Client: The target is Transportin-1, with this sequence: MPAALYNSMDKYLQGLFVLANDPVAEVRKLVCAAFVQLTEVLPSSIEPHLRNVMEYMLQVNKDPDEEVALEACEFWSAYCDAQLPPDNLKELLPRLIPVLLSNMAYADDDESLLDAEVVFC

The starting minibinder is: MSESDRVVALIRYLLRAIDRMRRFFRRVRRDGGFFSRSSLKAIQAEVVDKIRREIKDRFGIDV

Predicted complex (target, then binder):
């Protein structure tokens, strides 16, 4: 990859990481979606930063906003489809499995489910 | 099946299970429930327990 492209991509990725912890959930979702798209289209752009991106996506899986957390699941799907090193996935499995299992849970305080309990008790 | 293939297969299995569980909860929200909150927690726990057993049985990982 040409050095000029690497420098431009590095600045772009740094900008994504600055926005990664934004208090607005829609911004966090878009940042995560940008990483997903790069992984799908240009995995070589992710590979130099792979450890940091994977650590960030583990954090996103735990995001309190459901749509943000599910966007991290799209990243793991894109990783599996890309020609990225599978050994990094293997090393992460002990941390990734519990996080993905937690993504199957509904929140205890999900207001949309409380009314169902009242109606059919 | 290589070790790398098994890791990828496991992750894809979990991602599909997440999608199915989330679709179920969306249906419950939309339609109103024949399920109490405690029943929904029990269904979730049973599904997760089944998946834990599948992970151990098919992939050799105890979670």
């Amino acid at each position: 990859m040409p050095a000029a492209l690497y420098n431009s991509m590095d600045k772009y990725l740094q900008g994504l990481f600055v926005l990664a912890n934004d208090p607005v959930a829609e911004v966090r979702k878009l940042v995560c979606a940008a990483f997903v798209q790069l992984t799908e289209v240009l995995p070589s752009s992710i590979e130099p930063h792979l450890r940091n991106v994977m650590e960030y996506m583990l954090q996103v899986n735990k995001d309190p906003d459901e749509e943000v957390a599910l966007e991290a699941c799209e990243f793991w799907s894109a990783y599996c489809d890309a020609q990225l090193p599978p050994d990094n996935l293997k090393e992460l499995l002990p941390r990734l499995i519990p996080v993905l299992l937690s993504n199957m849970a509904y929140a205890d305080d999900d207001e949309s489910l409380l009314d169902a309990e009242v109606v059919f008790c | 099946m290589s070790e790398s293939d098994r890791v990828v297969a496991l992750i894809r299995y979990l991602l599909r299970a997440i999608d199915r569980m989330r679709r179920f909860f969306r249906r419950v929200r939309r339609d109103g429930g024949f399920f109490s909150r405690s029943s929904l927690k029990a269904i979730q726990a049973e599904v997760v327990d089944k998946i834990r057993r599948e992970i151990k049985d098919r992939f050799g990982i105890d979670v």

Consultant: All the structures and outcomes here come from computer prediction, not measurement.

Client: How does the binder fare with R12K/L14Q/R26H/R52G?

Consultant: It ranks lower, and the mutant cannot be placed reliably on the target. In the starting binder, L14 lies against the target's I97, L100 and M104, while R12 forms a salt bridge with the target's D81. Polar glutamine probably suits that greasy patch poorly, though glycine could also weaken the binder's second helix.

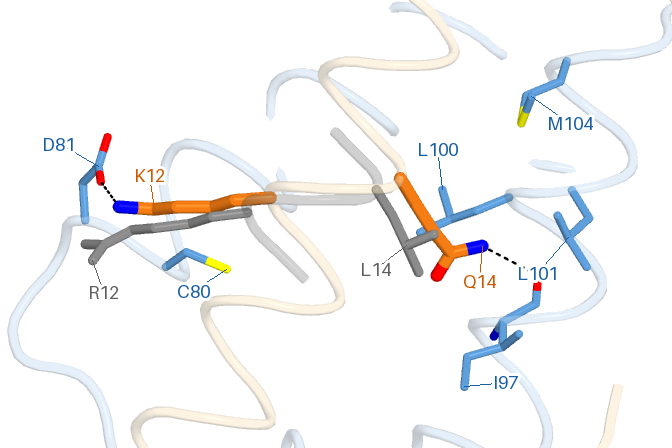
L14Q and R12K near the target's C80, D81, I97, L100 and M104, with old side chains gray, new ones orange and target residues blue. Throughout, dashed lines are the polar contacts of just the one model drawn; the text goes by what most predictions agree on, which may be fewer bonds.

Client: What about V8I/L15K/Q44H?

Consultant: This mutant ranks lower. K15 gains a salt bridge to the target's E74 but gives up leucine's contact with the target's W76, and the binder's D19 ends up near E74, a like charge. H44 hydrogen-bonds to the target backbone at M104 and A105 instead of Y106. The new salt bridge may not repay the lost hydrophobic contact.

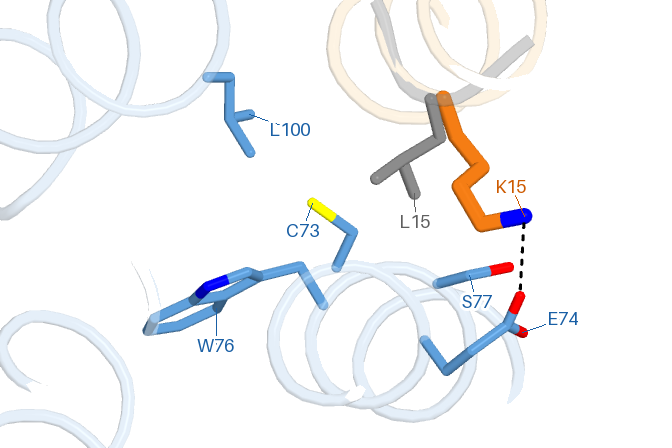
L15K beside the target's C73, E74, W76 and S77.

Client: And F35G/R37D/Q44K?

Consultant: Lower, with the binder shifting position. R37, on the second helix, reaches the target's D108, L114 and E117, whereas aspartate finds no lasting partner, plausibly because the region is acidic. K44 loses the hydrogen bond to the target's Y106 backbone. Position 35 makes no stable contact either way.

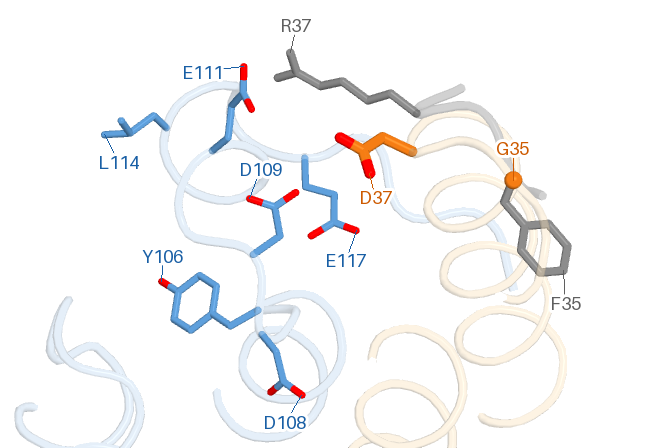
R37D and F35G with the target's Y106, D108, L114 and E117.

Client: What does R37H/Q44I do?

Consultant: It ranks lower, and the binder moves here too. Histidine, shorter and mostly uncharged, only grazes the target's D108. I44 touches the target's A105 and D108, but its side chain cannot hydrogen-bond. Either loss could loosen this end of the interface.

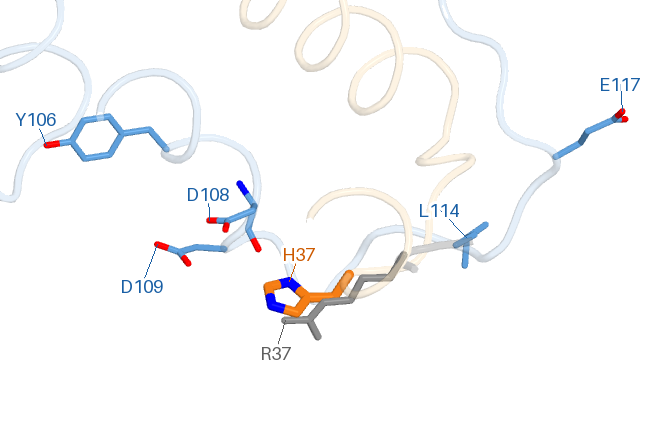
R37H near the target's Y106, D108 and E117.

Client: How about V8K/I51T?

Consultant: That ranks higher and becomes the parent sequence. In the first helix, K8 keeps valine's contact with the target's C80 and adds a hydrogen bond to its backbone. In the second, T51 touches the target's L101 as well as M104. Either swap could account for the gain.

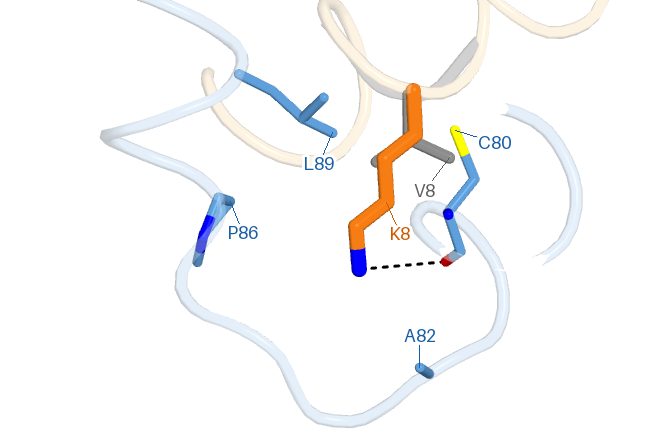
V8K beside the target's C80, A82, P86 and L89.

Client: On that new parent, what happens with I18L/D19F/R22K/Q44S?

Consultant: The mutant ranks higher, so all four swaps carry forward. L18 extends its reach to the target's C73. Where D19 had no regular partner, F19 rests against the target's C73 and E74, replacing an acid near that glutamate with a hydrophobic ring. K22 preserves the salt bridge to the target's E66, and little S44 retains the hydrogen bond to the target's Y106 backbone. Broader coverage around C73 may explain the gain, although no swap is isolated.

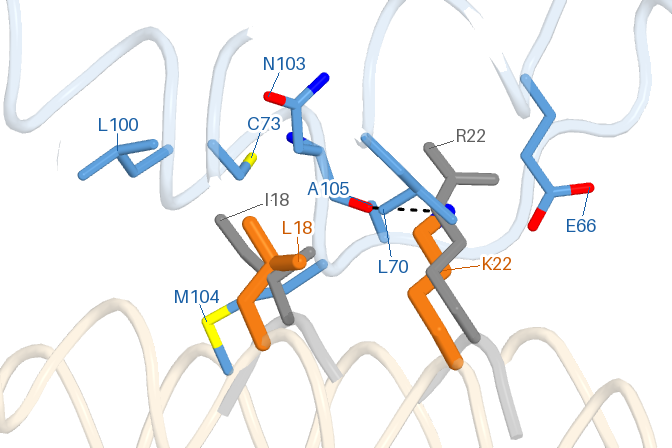
I18L and R22K among the target's E66, L70, C73, L100, N103 and M104.

Client: What is the result for L14A/V47I/R52L?

Consultant: It ranks much lower. L14 sits against the target's I97, L100 and L101, but alanine just brushes L100. I47 stays peripheral, and L52 makes firmer contact with L101. The likeliest cause is a gap left in the hydrophobic middle of the interface.

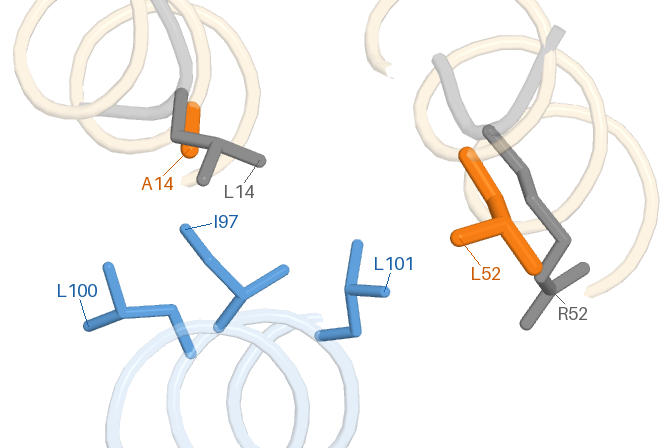
L14A and R52L facing the target's I97, L100 and L101.

Client: And V7I/K8I/R37K/V63A?

Consultant: Its rank is about level, so the parent sequence stays. I7 meets the same target residues as valine: L89, K90 and L93. I8 drops the hydrogen bond to the target's C80, K37 keeps the target's Y106 but not the D108 salt bridge, and A63 loosens contact with the target's I97. The contacts don't explain why these losses cost so little.

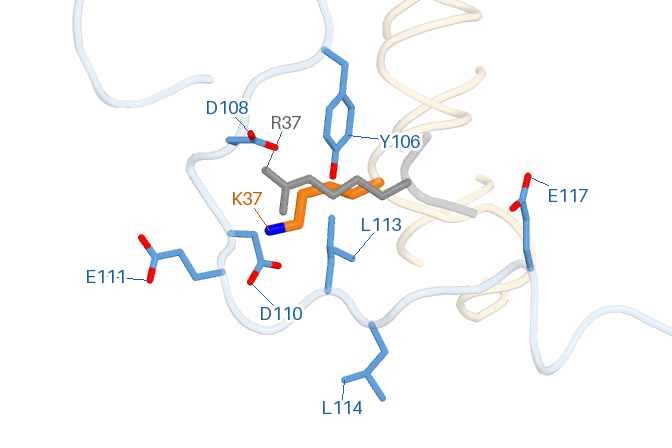
R37K near the target's Y106, D108 and L114.

Client: What about F19L/R37N/L40V?

Consultant: This one comes out lower. L19 leaves the target's C73 and E74 and only skims its L70. N37 trades arginine's partners for the target's L113, while V40 still touches the target's Y106. Since lysine was tolerated at 37 without a salt bridge, losing that bond is probably not the whole story, and the missing ring at 19 may matter.

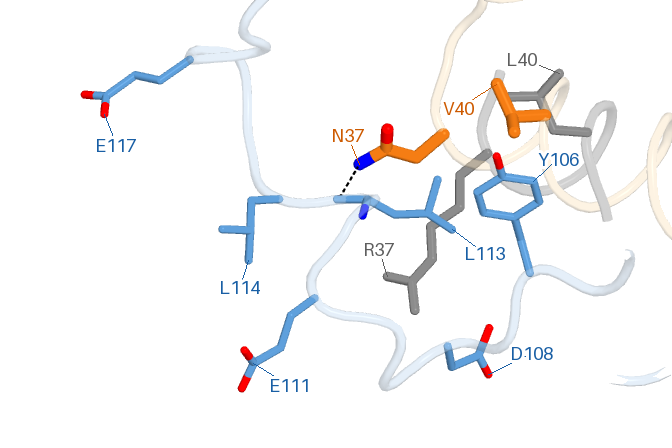
R37N and L40V with the target's Y106, D108, L113 and L114.

Client: How does I11H/M21A/F25Y/L40R do?

Consultant: It ranks far lower, with no dependable binding arrangement predicted. The parent's I11 nestles among the target's C80, L89, L93 and L96, a likely poor home for polar histidine. F25 and L40 both lean on the target's Y106, so changing them may add to the damage.

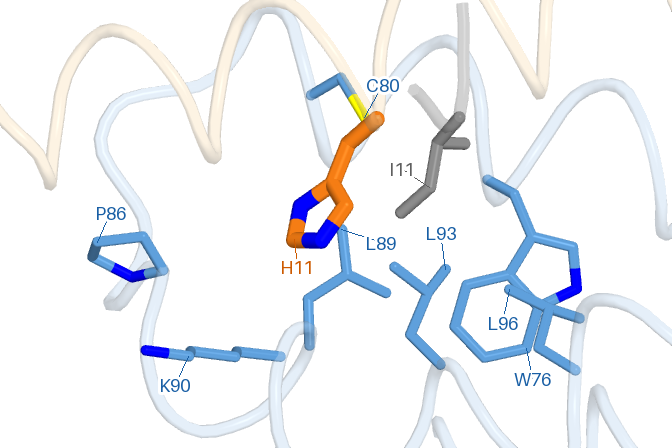
I11H among the target's W76, C80, L89, L93 and L96.

Client: What comes of F35Y/K41R?

Consultant: A higher rank, and both swaps join the parent sequence. Loop position 35 still has no consistent target contact, and R41 lies against the target's Y106 just as lysine did. The binder's R12 picks up contact with the target's C80, but the contacts offer no clear explanation.

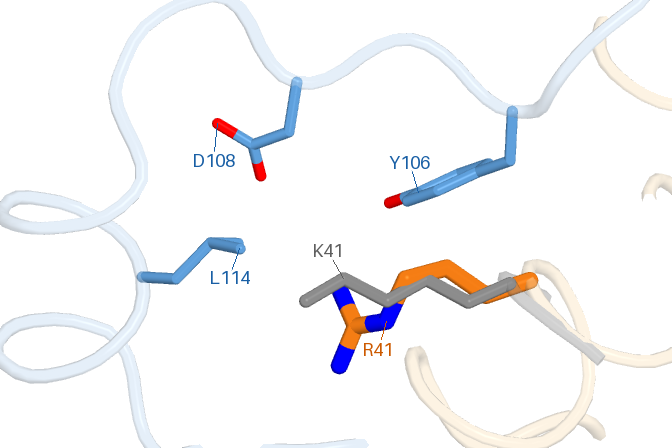
K41R beside the target's Y106, D108 and L114.

Client: And L10I/L14W/Y35W/R52M?

Consultant: That ranks much lower. W14 keeps leucine's partners and adds the target's M104, yet the binder's L18 loses the target's L100, and I10 loses the target's I97. M52 and W35 make only glancing contacts. Tryptophan may be too bulky here, displacing its neighbours even while touching more of the target itself.

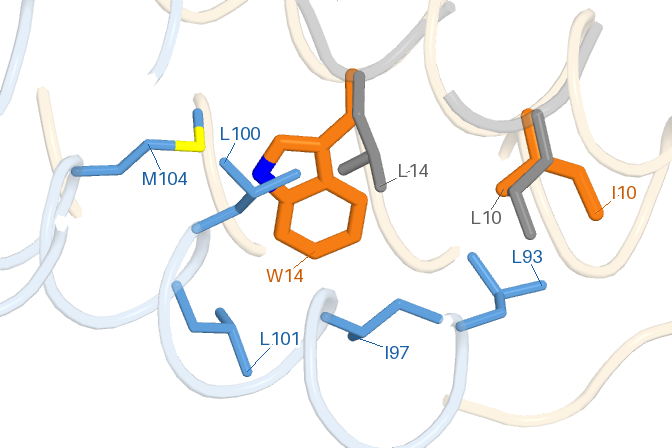
L14W and L10I against the target's L93, I97, L100, L101 and M104.

Client: What does I11M/V48I/I55L give?

Consultant: It ranks higher and takes over as the parent sequence. M11 holds all of isoleucine's contacts and also reaches the target's W76 and L100, suggesting that a long, flexible, nonpolar side chain fills this pocket well. I48 adds the target's A105 to L101 and M104, while L55 remains marginal. The three share the credit, and the gain comes despite K8 losing its hydrogen bond.

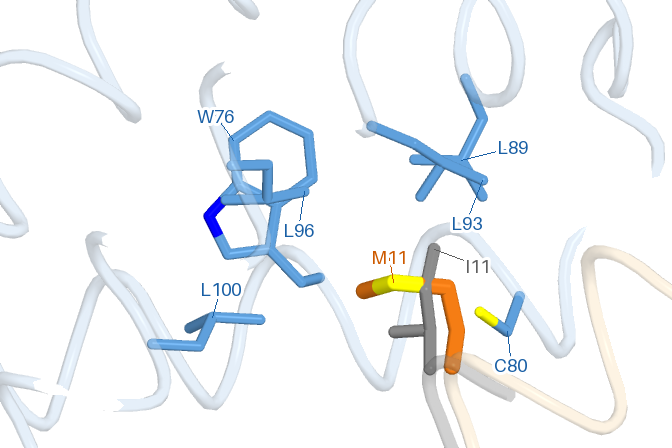
I11M among the target's W76, C80, L89, L93, L96 and L100.

Client: What about A17Y/I48F?

Consultant: The rank falls a long way, and no trustworthy placement emerges. In the parent, A17 lies just beside the target's M104, and I48 fits against the target's L101, M104 and A105. There may be too little room for an aromatic ring at one or both positions.

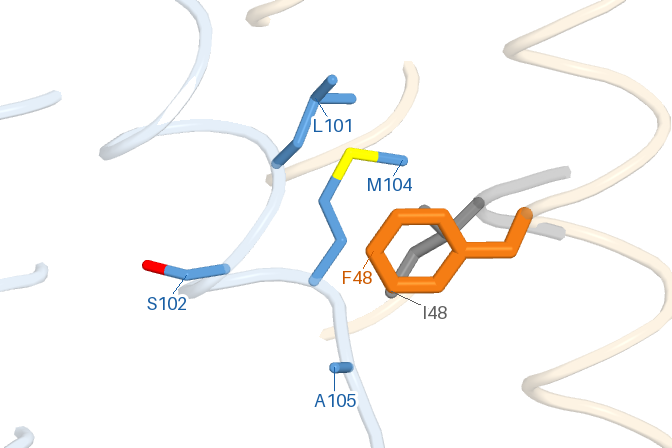
I48F by the target's L101, M104 and A105.

Client: And E3Y/M21F/K22R/Y35W?

Consultant: It ranks far lower. Y3 forfeits the salt bridge to the target's K90. F21 presses on the target's M104, while the binder's M11, L14 and F19 each lose a hydrophobic contact. R22 still pairs with the target's E66 but lacks lysine's hydrogen bond to the N103 backbone. Arginine made that bond in the starting binder, so I suspect the lost charge pair or crowding by F21 more.

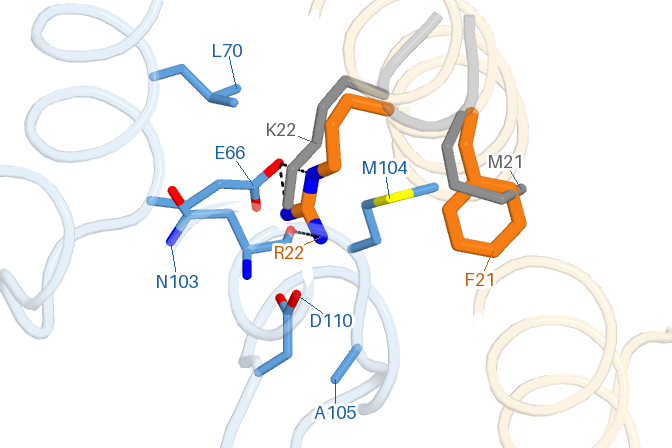
K22R and M21F near the target's E66, L70, N103 and M104.

Client: How does M11W/F25W/G32F/R37A fare?

Consultant: Much lower, and the predicted position is too uncertain to read new contacts. Tryptophan could overfill the pocket that holds M11. Alanine also cannot make the salt bridges that R37 now forms with the target's D108 and E111, and W25 alters a contact with the target's A105 and Y106, so several causes are possible.

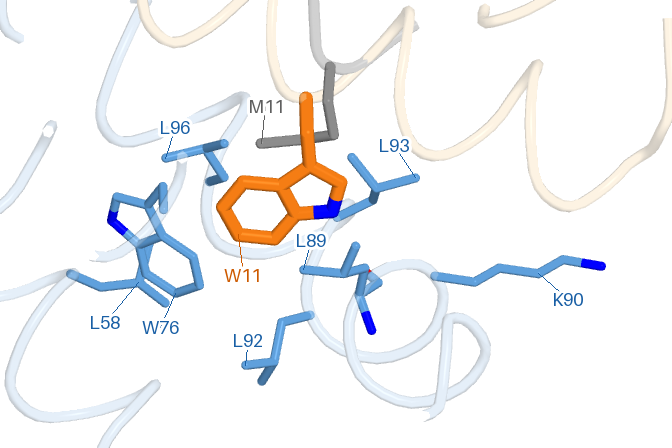
M11W among the target's W76, L89, L93 and L96.

Client: What happens with M11K/V63T?

Consultant: This ranks far lower, with no convincing fit to the target. Lysine is long and flexible like methionine, but it would carry a charge in among the target's W76, L89, L93, L96 and L100. That is the likelier problem, since alanine was tolerated at 63, though threonine does bring a polar group to the target's I97 and L101.

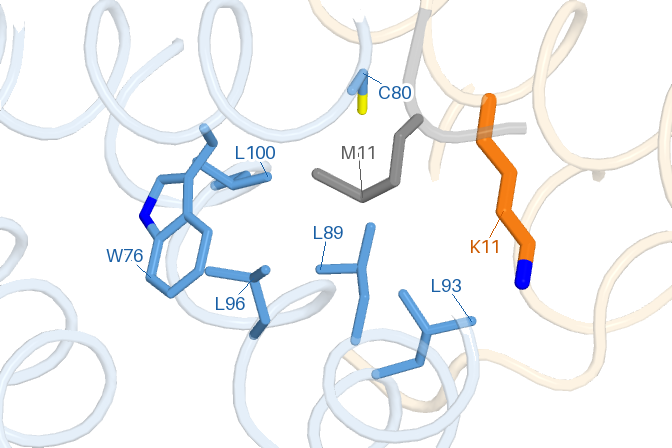
M11K, laid onto the parent's pose, among the target's W76, L89, L93, L96 and L100.

Client: Which design is best overall?

Consultant: The one carrying V8K/I11M/I18L/D19F/R22K/F35Y/K41R/Q44S/V48I/I51T/I55L. It ranks far higher than the start, and its interface is predicted with confidence. Its sequence is: MSESDRVKALMRYLLRALFRMKRFFRRVRRDGGFYSRSSLRAISAEVIDKTRRELKDRFGIDV

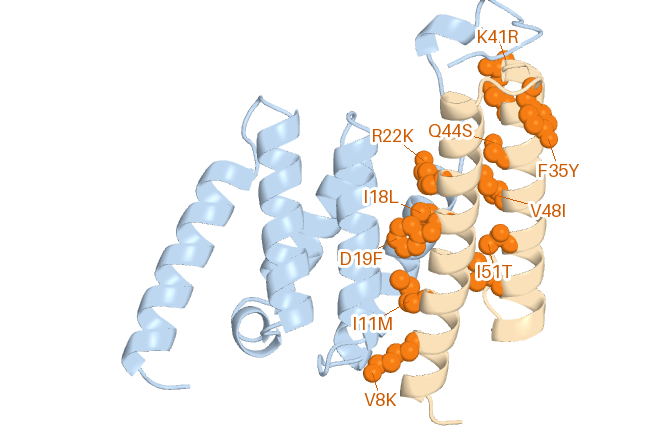
The whole final complex, with the target pale blue, the binder pale orange and side chains that differ from the start as orange spheres.

Client: So what does this target want from a binder?

Consultant: The predictions favor a hydrophobic first-helix face of well-matched size. Methionine at binder position 11 suits the pocket around the target's W76, L93 and L96, and leucine at 14 suits the target's I97, L100 and L101. The binder's V7, L15, L18 and F19 extend that face, with I48 joining from the second helix.

Around the rim, the favored design pairs the binder's E3 with the target's K90, R12 with D81, and K22 with E66. Position 37 appears to prefer a long, positively charged side chain near the target's D108. The binder's F25, L40 and R41 surround the target's Y106, and a small polar serine at 44 hydrogen-bonds to its backbone.

The predictions argue against polar or charged residues at 11, 14 and 15, tryptophan at 11 or 14, alanine at 14, added aromatic bulk near the target's M104, and acidic or neutral replacements at 37. Because every mutant combines several swaps, these preferences remain inferences, strongest where different mutants agree.